Target, a DUF2383 domain-containing protein from Eubacteriales: MDETTQLYQFIYENATMGKDTVKHLLTVTEEKEMETLLTDQLSEYSDISEKARKALEQRKVEAQKIGPLTKMSTDLMINFNLIKDRSASHMAEMMTQGSTMGIVEITKQLKDLPNADDSAKRLGNKLLKMEEHNIDQLKAYL

Starting design, a 64-residue minibinder: SKEIKKEMKEILIKLVEVVEKDLNQSKIFRSFFRFAISNAIEDLKDDLSDDELKYMKKILKKLQ

Here is the predicted structure of the unmutated complex.
């Protein structure tokens, strides 16, 4: 698999995990301000996920979908954290931790795939900057 | 409360069991679940038996 395809697939997986996490949190969010923030994040993750999928499709690669066991694991992880504390502050802490890990992994991927096409690198940097912005917004809730 | 920690423990055991069935997932998911399970073990370290800890640490090692 070439570096461009690897980077797009990674972006797709990361953005889709973010999308699914936010979608789950929206089903349990009780505060209007957090609901608004999560709705905006859902739109942003969905946009990046779809752009990565379309870029893979144009390269004649079907994006590898997130399997049902991975989705179940993600939901169990969210449920574990929400039973502990359902407050906006705890939700923001969990989301900050997730976004931080996303920043680390996309940063590593961009460095490990230096020969990927500029279009893939731009989408990866867009995801990176989105995660940084999300952390900044979440600080108000911590 | 003991009831909340019991429920958290049941979810953690289920999470580790599901992850064990899905060890060939991509690197980013393995990294996320390794991090999440490690934190959950720390949250519940006084509530997990030695056997439960041993099992979970075995799965964490496989996620590397």
């Amino acid at each position: 698999m070439d570096e461009t395809t690897q980077l797009y697939q990674f972006i797709y997986e990361n953005a889709t995990m973010g999308k699914d996490t936010v979608k789950h949190l929206l089903t349990v969010t009780e505060e209007k301000e957090m609901e608004t923030l999560l709705t905006d994040q859902l739109s942003e993750y969905s946009d990046i996920s779809e752009k990565a999928r379309k870029a893979l499709e144009q390269r004649k690669v079907e994006a590898q979908k997130i399997g049902p066991l991975t989705k179940m694991s993600t939901d169990l992880m969210i449920n574990f954290n929400l039973i502990k504390d359902r407050s906006a502050s705890h939700m923001a802490e969990m989301m900050t931790q997730g976004s931080t890990m996303g920043i680390v992994e996309i940063t590593k991927q961009l460095k490990d795939l230096p020969n990927a096409d500029d279009s893939a690198k731009r989408l990866g940097n867009k995801l990176l900057k989105m995660e940084e912005h999300n952390i900044d917004q979440l600080k108000a809730y911590l | 409360s003991k009831e909340i920690k019991k429920e958290m423990k049941e979810i953690l055991i289920k999470l580790v069991e599901v992850v064990e069935k899905d060890l060939n997932q991509s690197k980013i998911f393995r990294s996320f679940f390794r991090f999440a399970i490690s934190n959950a073990i720390e949250d519940l370290k006084d509530d997990l038996s030695d056997d439960e800890l041993k099992y979970m640490k075995k799965i964490l090692k496989k996620l590397q």

The site is mostly helical. Target Leu69, Met72, Leu76, Phe80 and Ile83 form a hydrophobic strip facing binder helix 1, while target Met17, Met77 and Met101 lie under helix 2. The binder's connecting loop hydrogen-bonds to target Glu13 and Thr70.

All structures and binding changes here are computed, and none is confirmed by measurement. Each trial mutates the parent, meaning the best design so far.

Trial 1 sets V18L/D43W against the starting design, and predicted binding is far inferior. In helix 1, Leu18 keeps valine's contacts with target Met72 and Leu76 but loses Leu69. In helix 2, Trp43 merely rests against target Lys84, where aspartate forms a salt bridge. Added bulk at either position may be responsible.

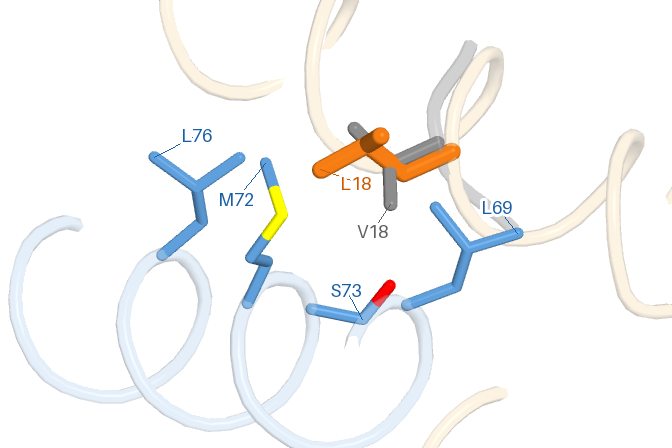
V18L beside target Leu69, Met72, Ser73 and Leu76, with the old side chain gray, the new one orange and target residues blue. These views use one predicted model apiece and draw its polar contacts as dashes; only those that persist from model to model count as bonds in the text.

Trial 2 evaluates V18A/I28K, and the predicted effect on binding is neutral. Binder Ala18 only grazes the strip, while Lys28 exchanges packing on target Phe10, Asn14 and Glu105 for a salt bridge with Glu13. Binder Asp22 and Ser26 lose their hydrogen bonds, so gains and losses may cancel. The parent stays.

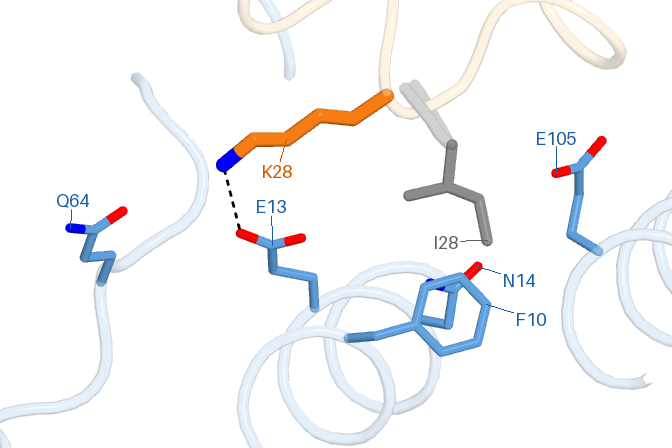
I28K with target Phe10, Glu13, Asn14 and Glu105.

In trial 3, K14A/V18A is annotated as affinity-neutral by prediction. Binder Ala14 still touches target Leu76, as lysine does, and Ala18 again gives up most of valine's packing. Neither helix 1 position appears to need its full side chain, but the mutations are not kept.

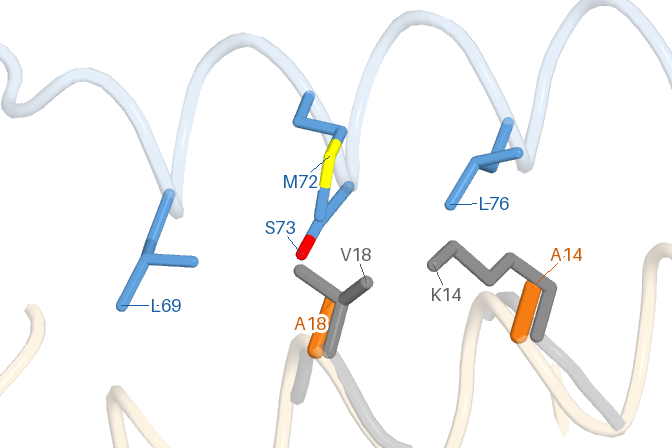
K14A and V18A with target Leu69, Met72, Ser73 and Leu76.

Trial 4 compares I11W/S26Y with the parent, and modelled binding is far poorer. In the parent, Ile11 sits among target Leu76, Asn79, Phe80 and Ile83, and loop residue Ser26 hydrogen-bonds to target Glu13. The variant cannot be placed reliably, so crowding by the two rings is only a guess.

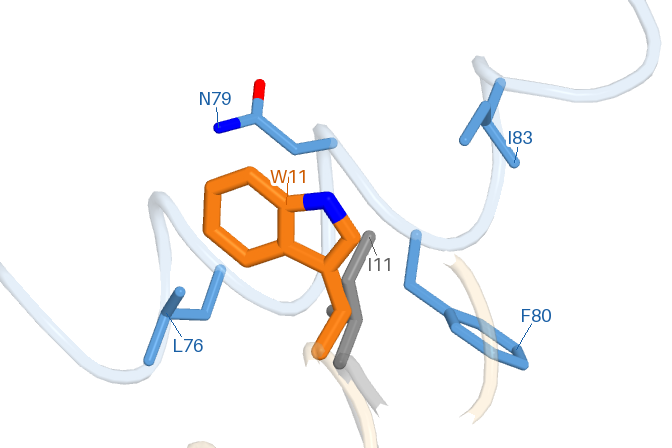
I11W with target Leu76, Asn79, Phe80 and Ile83.

Trial 5 evaluates M8Q/I28L, and the computed call is favorable. Binder Met8 lies against target Phe80 and Lys84, whereas Gln8 contacts Phe80 and Ile83 and hydrogen-bonds to the Phe80 backbone. Binder Leu28 adds target Glu13 to isoleucine's contacts, and binder Ile4 picks up target Lys84. Either the new amide or the rebranched side chain could help, and both pass into the new parent.

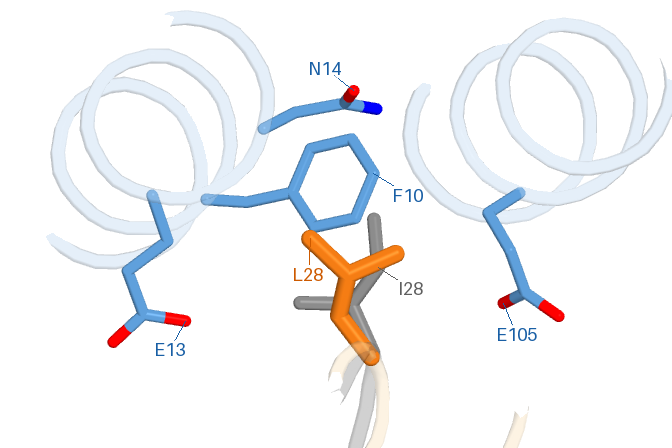
I28L with target Phe10, Glu13, Asn14 and Glu105.

In trial 6, the prediction for Q8V/I11N is strongly affinity-reducing. No dependable pose emerges, so contacts cannot explain it. Valine's side chain cannot hydrogen-bond to target Phe80 as binder Gln8 does, and asparagine may be too polar to replace isoleucine beside target Leu76 and Phe80.

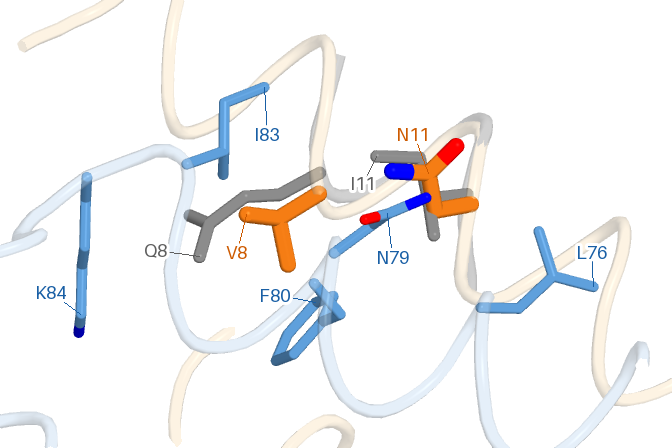
Q8V and I11N laid onto the parent's pose, with target Leu76, Asn79, Phe80, Ile83 and Lys84.

Trial 7 sets I11L/D22S/F33V against the parent, and predicted binding is much weaker. Binder Leu11 loses target Leu76, and Ser22 loses both hydrogen bonds to target Thr70. In helix 2, the smaller Val33 keeps target Met77 but no longer reaches Thr70, Ser73 or Thr74. A new bond from binder Gln25 to target Thr70 apparently cannot offset the thinner interface.

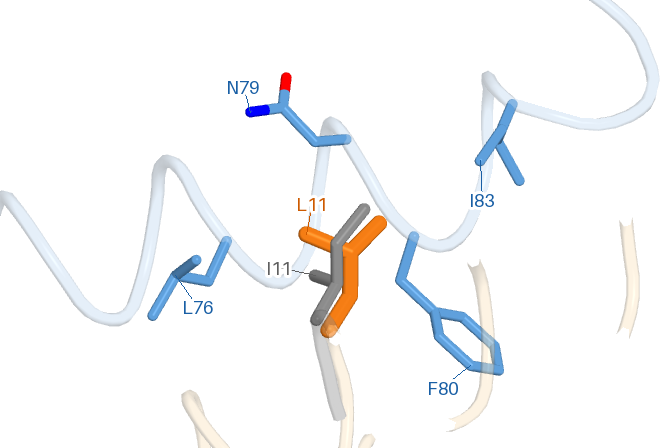
I11L with target Leu76, Asn79, Phe80 and Ile83.

Trial 8 tests V19Q/D43Q, and the computed call is neutral. Binder Gln19 turns a glancing contact with target Ser73 into a hydrogen bond, while Gln43 gives up the salt bridge to target Lys84. The two may balance, or both may matter little. The parent is unchanged.

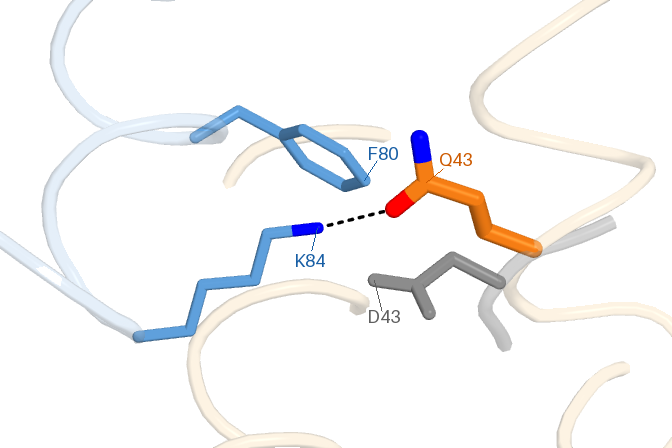
D43Q with target Phe80 and Lys84.

In trial 9, D22E/L44N is predicted to reduce affinity sharply. Binder Glu22 keeps both hydrogen bonds to target Thr70, and Asn44 still touches target Phe80, so the contacts explain little. Plausibly an amide is a poorer partner than leucine for that ring, or the longer glutamate strains the loop.

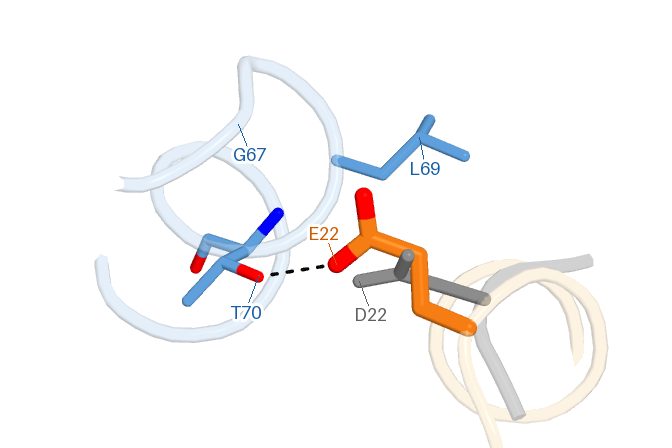
D22E with target Gly67, Leu69 and Thr70.

Trial 10 compares K14E/E42K with the parent, and modelled binding is indistinguishable. Binder residue 14 leans on target Leu76 with either charge, probably through its methylene groups, and binder residue 42 makes no lasting target contact in either form. Neither reversal is kept.

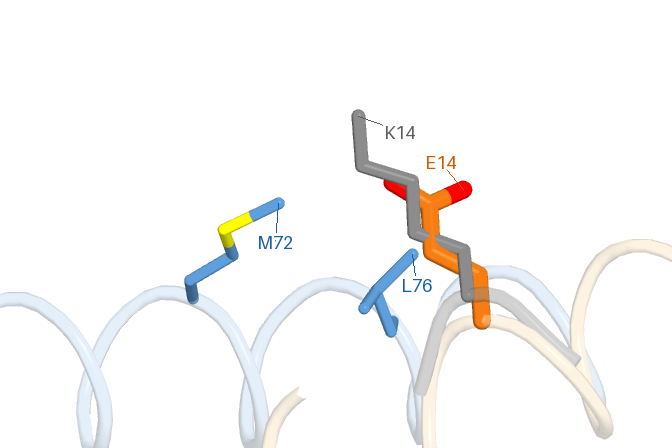
K14E with target Met72 and Leu76.

Trial 11 evaluates I11M/V18F/F32A, and the prediction is very unfavorable. Binder Met11 gains target Ile83, and Phe18 gains target Ser73. However, Ala32 scarcely reaches target Met17 and Met101, which the phenyl ring covers, and binder Gln8 loses its hydrogen bond. A gap over the methionines, or excess bulk on helix 1, may outweigh the added contacts.

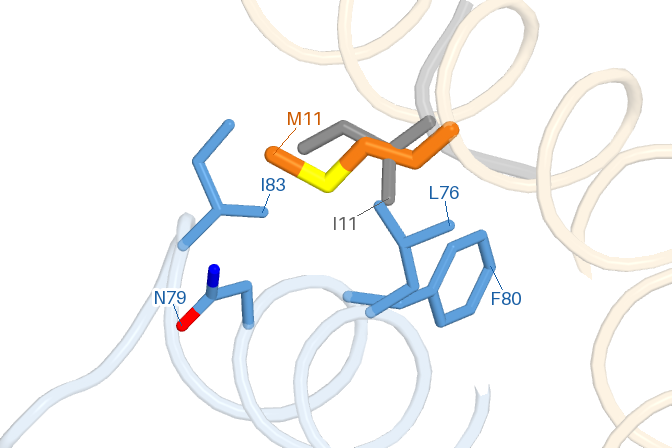
I11M with target Leu76, Asn79, Phe80 and Ile83.

In trial 12, the computed annotation for I11T/D22N/F29Y is affinity-enhancing. Binder Thr11, beta-branched like isoleucine but smaller, trades target Asn79 for Ile83. Binder Asn22 still hydrogen-bonds to target Thr70, though no longer to its backbone, and Tyr29 keeps target Met17, Ile66 and Thr70 while leaving Glu13. Binder Gln25 gains a bond to target Thr70, and Gln8 loses its bond to target Phe80. These contacts do not clearly explain the gain. All three mutations are carried forward.

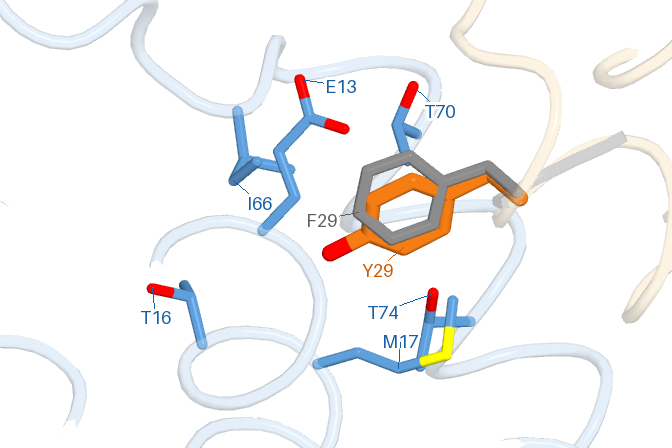
F29Y with target Glu13, Met17, Ile66 and Thr70.

Trial 13 sets L15A/S31R against this parent, and expected binding is far inferior. Binder Leu15 spans target Ser73, Leu76 and Met77, whereas Ala15 meets Met72 and Leu76. Binder Arg31 forms a salt bridge with target Glu105, which serine only brushes, but the pose shifts and helix 1 loses contacts with target Phe80 and Ile83. Losing a hydrophobic anchor may let the binder slide, or the new bridge may pull it aside.

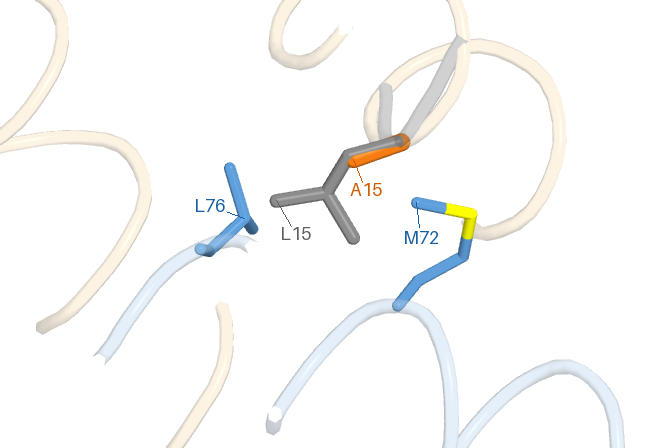
L15A with target Met72 and Leu76, the old binder laid onto the new pose.

Trial 14 tests Q25M/F35I/N39Q, and the predicted effect is neutral. In the binder loop, Met25 drops the hydrogen bond to target Thr70. In helix 2, Ile35 keeps target Met101 but loses Gln97, and residue 39 has no stable target contact before or after. These interactions appear peripheral, and the parent stays.

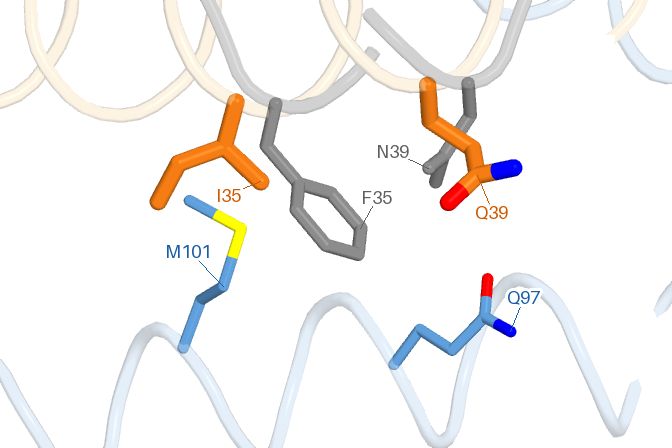
F35I and N39Q with target Gln97 and Met101.

In trial 15, Q25M/F33H is predicted to enhance affinity. Binder His33 loses phenylalanine's contact with target Thr74, but stays against Ser73 and Met77 and adds a hydrogen bond to Ser73. Binder Met25 again only skims target Thr70. A polar ring plausibly suits this mixed hydroxyl and methionine surface, although neither mutation is tested alone. Both enter the parent.

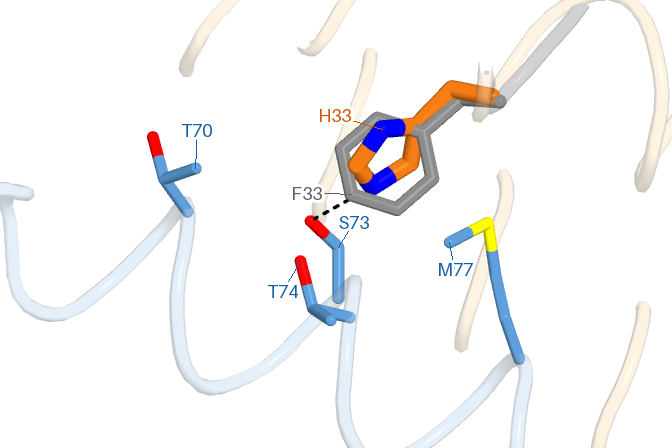
F33H with target Thr70, Ser73, Thr74 and Met77.

Trial 16 compares T11F/L12F with the parent, and computed binding is much poorer. Binder Phe11 keeps target Ile83 and reaches Leu76 and Asn79, but loses threonine's contact with Phe80. Binder Phe12 touches target Phe80, as leucine does. Two adjacent rings may be too bulky for helix 1 to seat well.

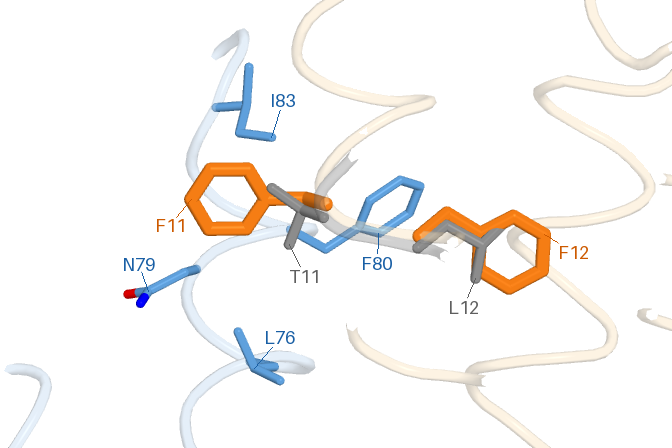
T11F and L12F with target Leu76, Asn79, Phe80 and Ile83.

Trial 17 evaluates K21V/F32I, and the computed call is unfavorable. Binder residue 21 hardly meets target Leu69 in either form. Binder Ile32 keeps target Met17 and Met101 but exchanges Gly98 for Met77. Nearby, binder Tyr29 gains a hydrogen bond to the target Met17 backbone, while Leu28 loses target Glu13 and Met17. A flat ring may fit over the glycine better than a branched chain does.

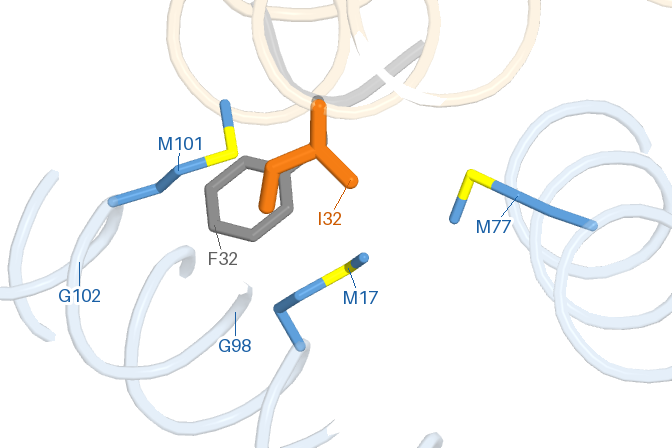
F32I with target Met17, Met77, Gly98 and Met101.

In trial 18, the prediction for N22Y/H33V/F35L is strongly affinity-reducing. Binder Tyr22 keeps target Leu69 but loses the bond to Thr70, and Val33 keeps target Met77 but loses Ser73 entirely. Binder Leu35 still covers target Met101, so the two lost polar contacts are the likelier cause.

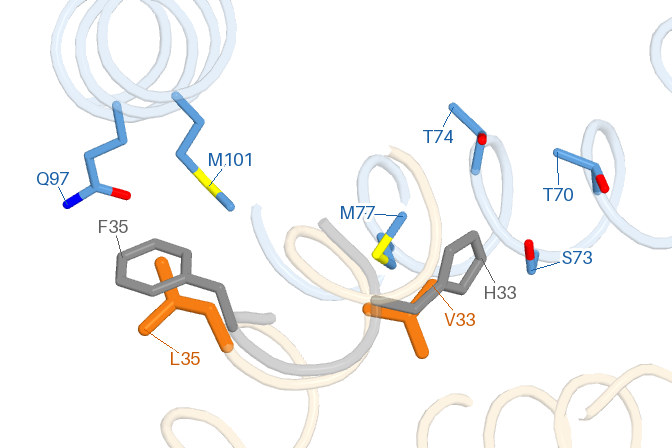
H33V and F35L with target Ser73, Met77, Gln97 and Met101.

The best design comes from trial 15 and carries M8Q/I11T/D22N/Q25M/I28L/F29Y/F33H. It is predicted to bind far better than the start, with a confidently modelled interface.

Final sequence: SKEIKKEQKETLIKLVEVVEKNLNMSKLYRSFHRFAISNAIEDLKDDLSDDELKYMKKILKKLQ

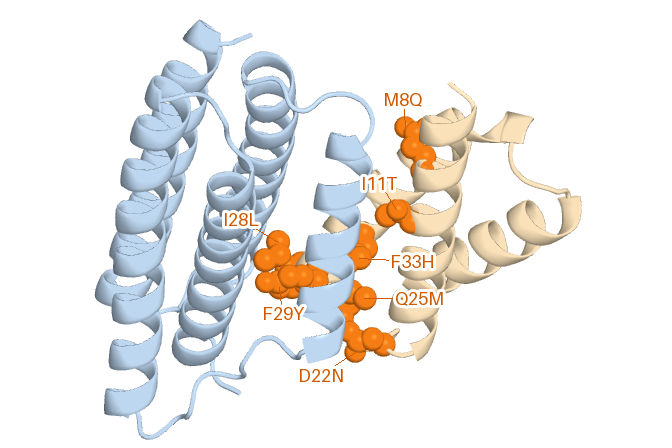
The final complex, with the target pale blue, the binder pale orange and side chains that differ from the start as orange spheres.

The predictions favor close packing with modest side chains along the target's hydrophobic strip, though every trial combines mutations and single-position preferences are inferred. On binder helix 1, that means Gln8, Thr11 and Leu12 around target Phe80, Leu15 across target Ser73, Leu76 and Met77, and valine or alanine at position 18. In the loop, they favor asparagine or aspartate at 22, facing target Thr70. On helix 2, they favor Leu28 near target Phe10, aromatic rings at 29 and 32 around target Met17, a hydrogen-bonding ring at 33 against target Ser73, and Leu44 on target Phe80.

Binder positions 14, 19, 25, 35, 39 and 42 appear tolerant, and 43 accepts glutamine. The predictions argue against extra bulk at 11 or 18, alanine at 15 or 32, valine at 33 and a polar side chain at 44. They also give no assurance that a new salt bridge will repay lost packing.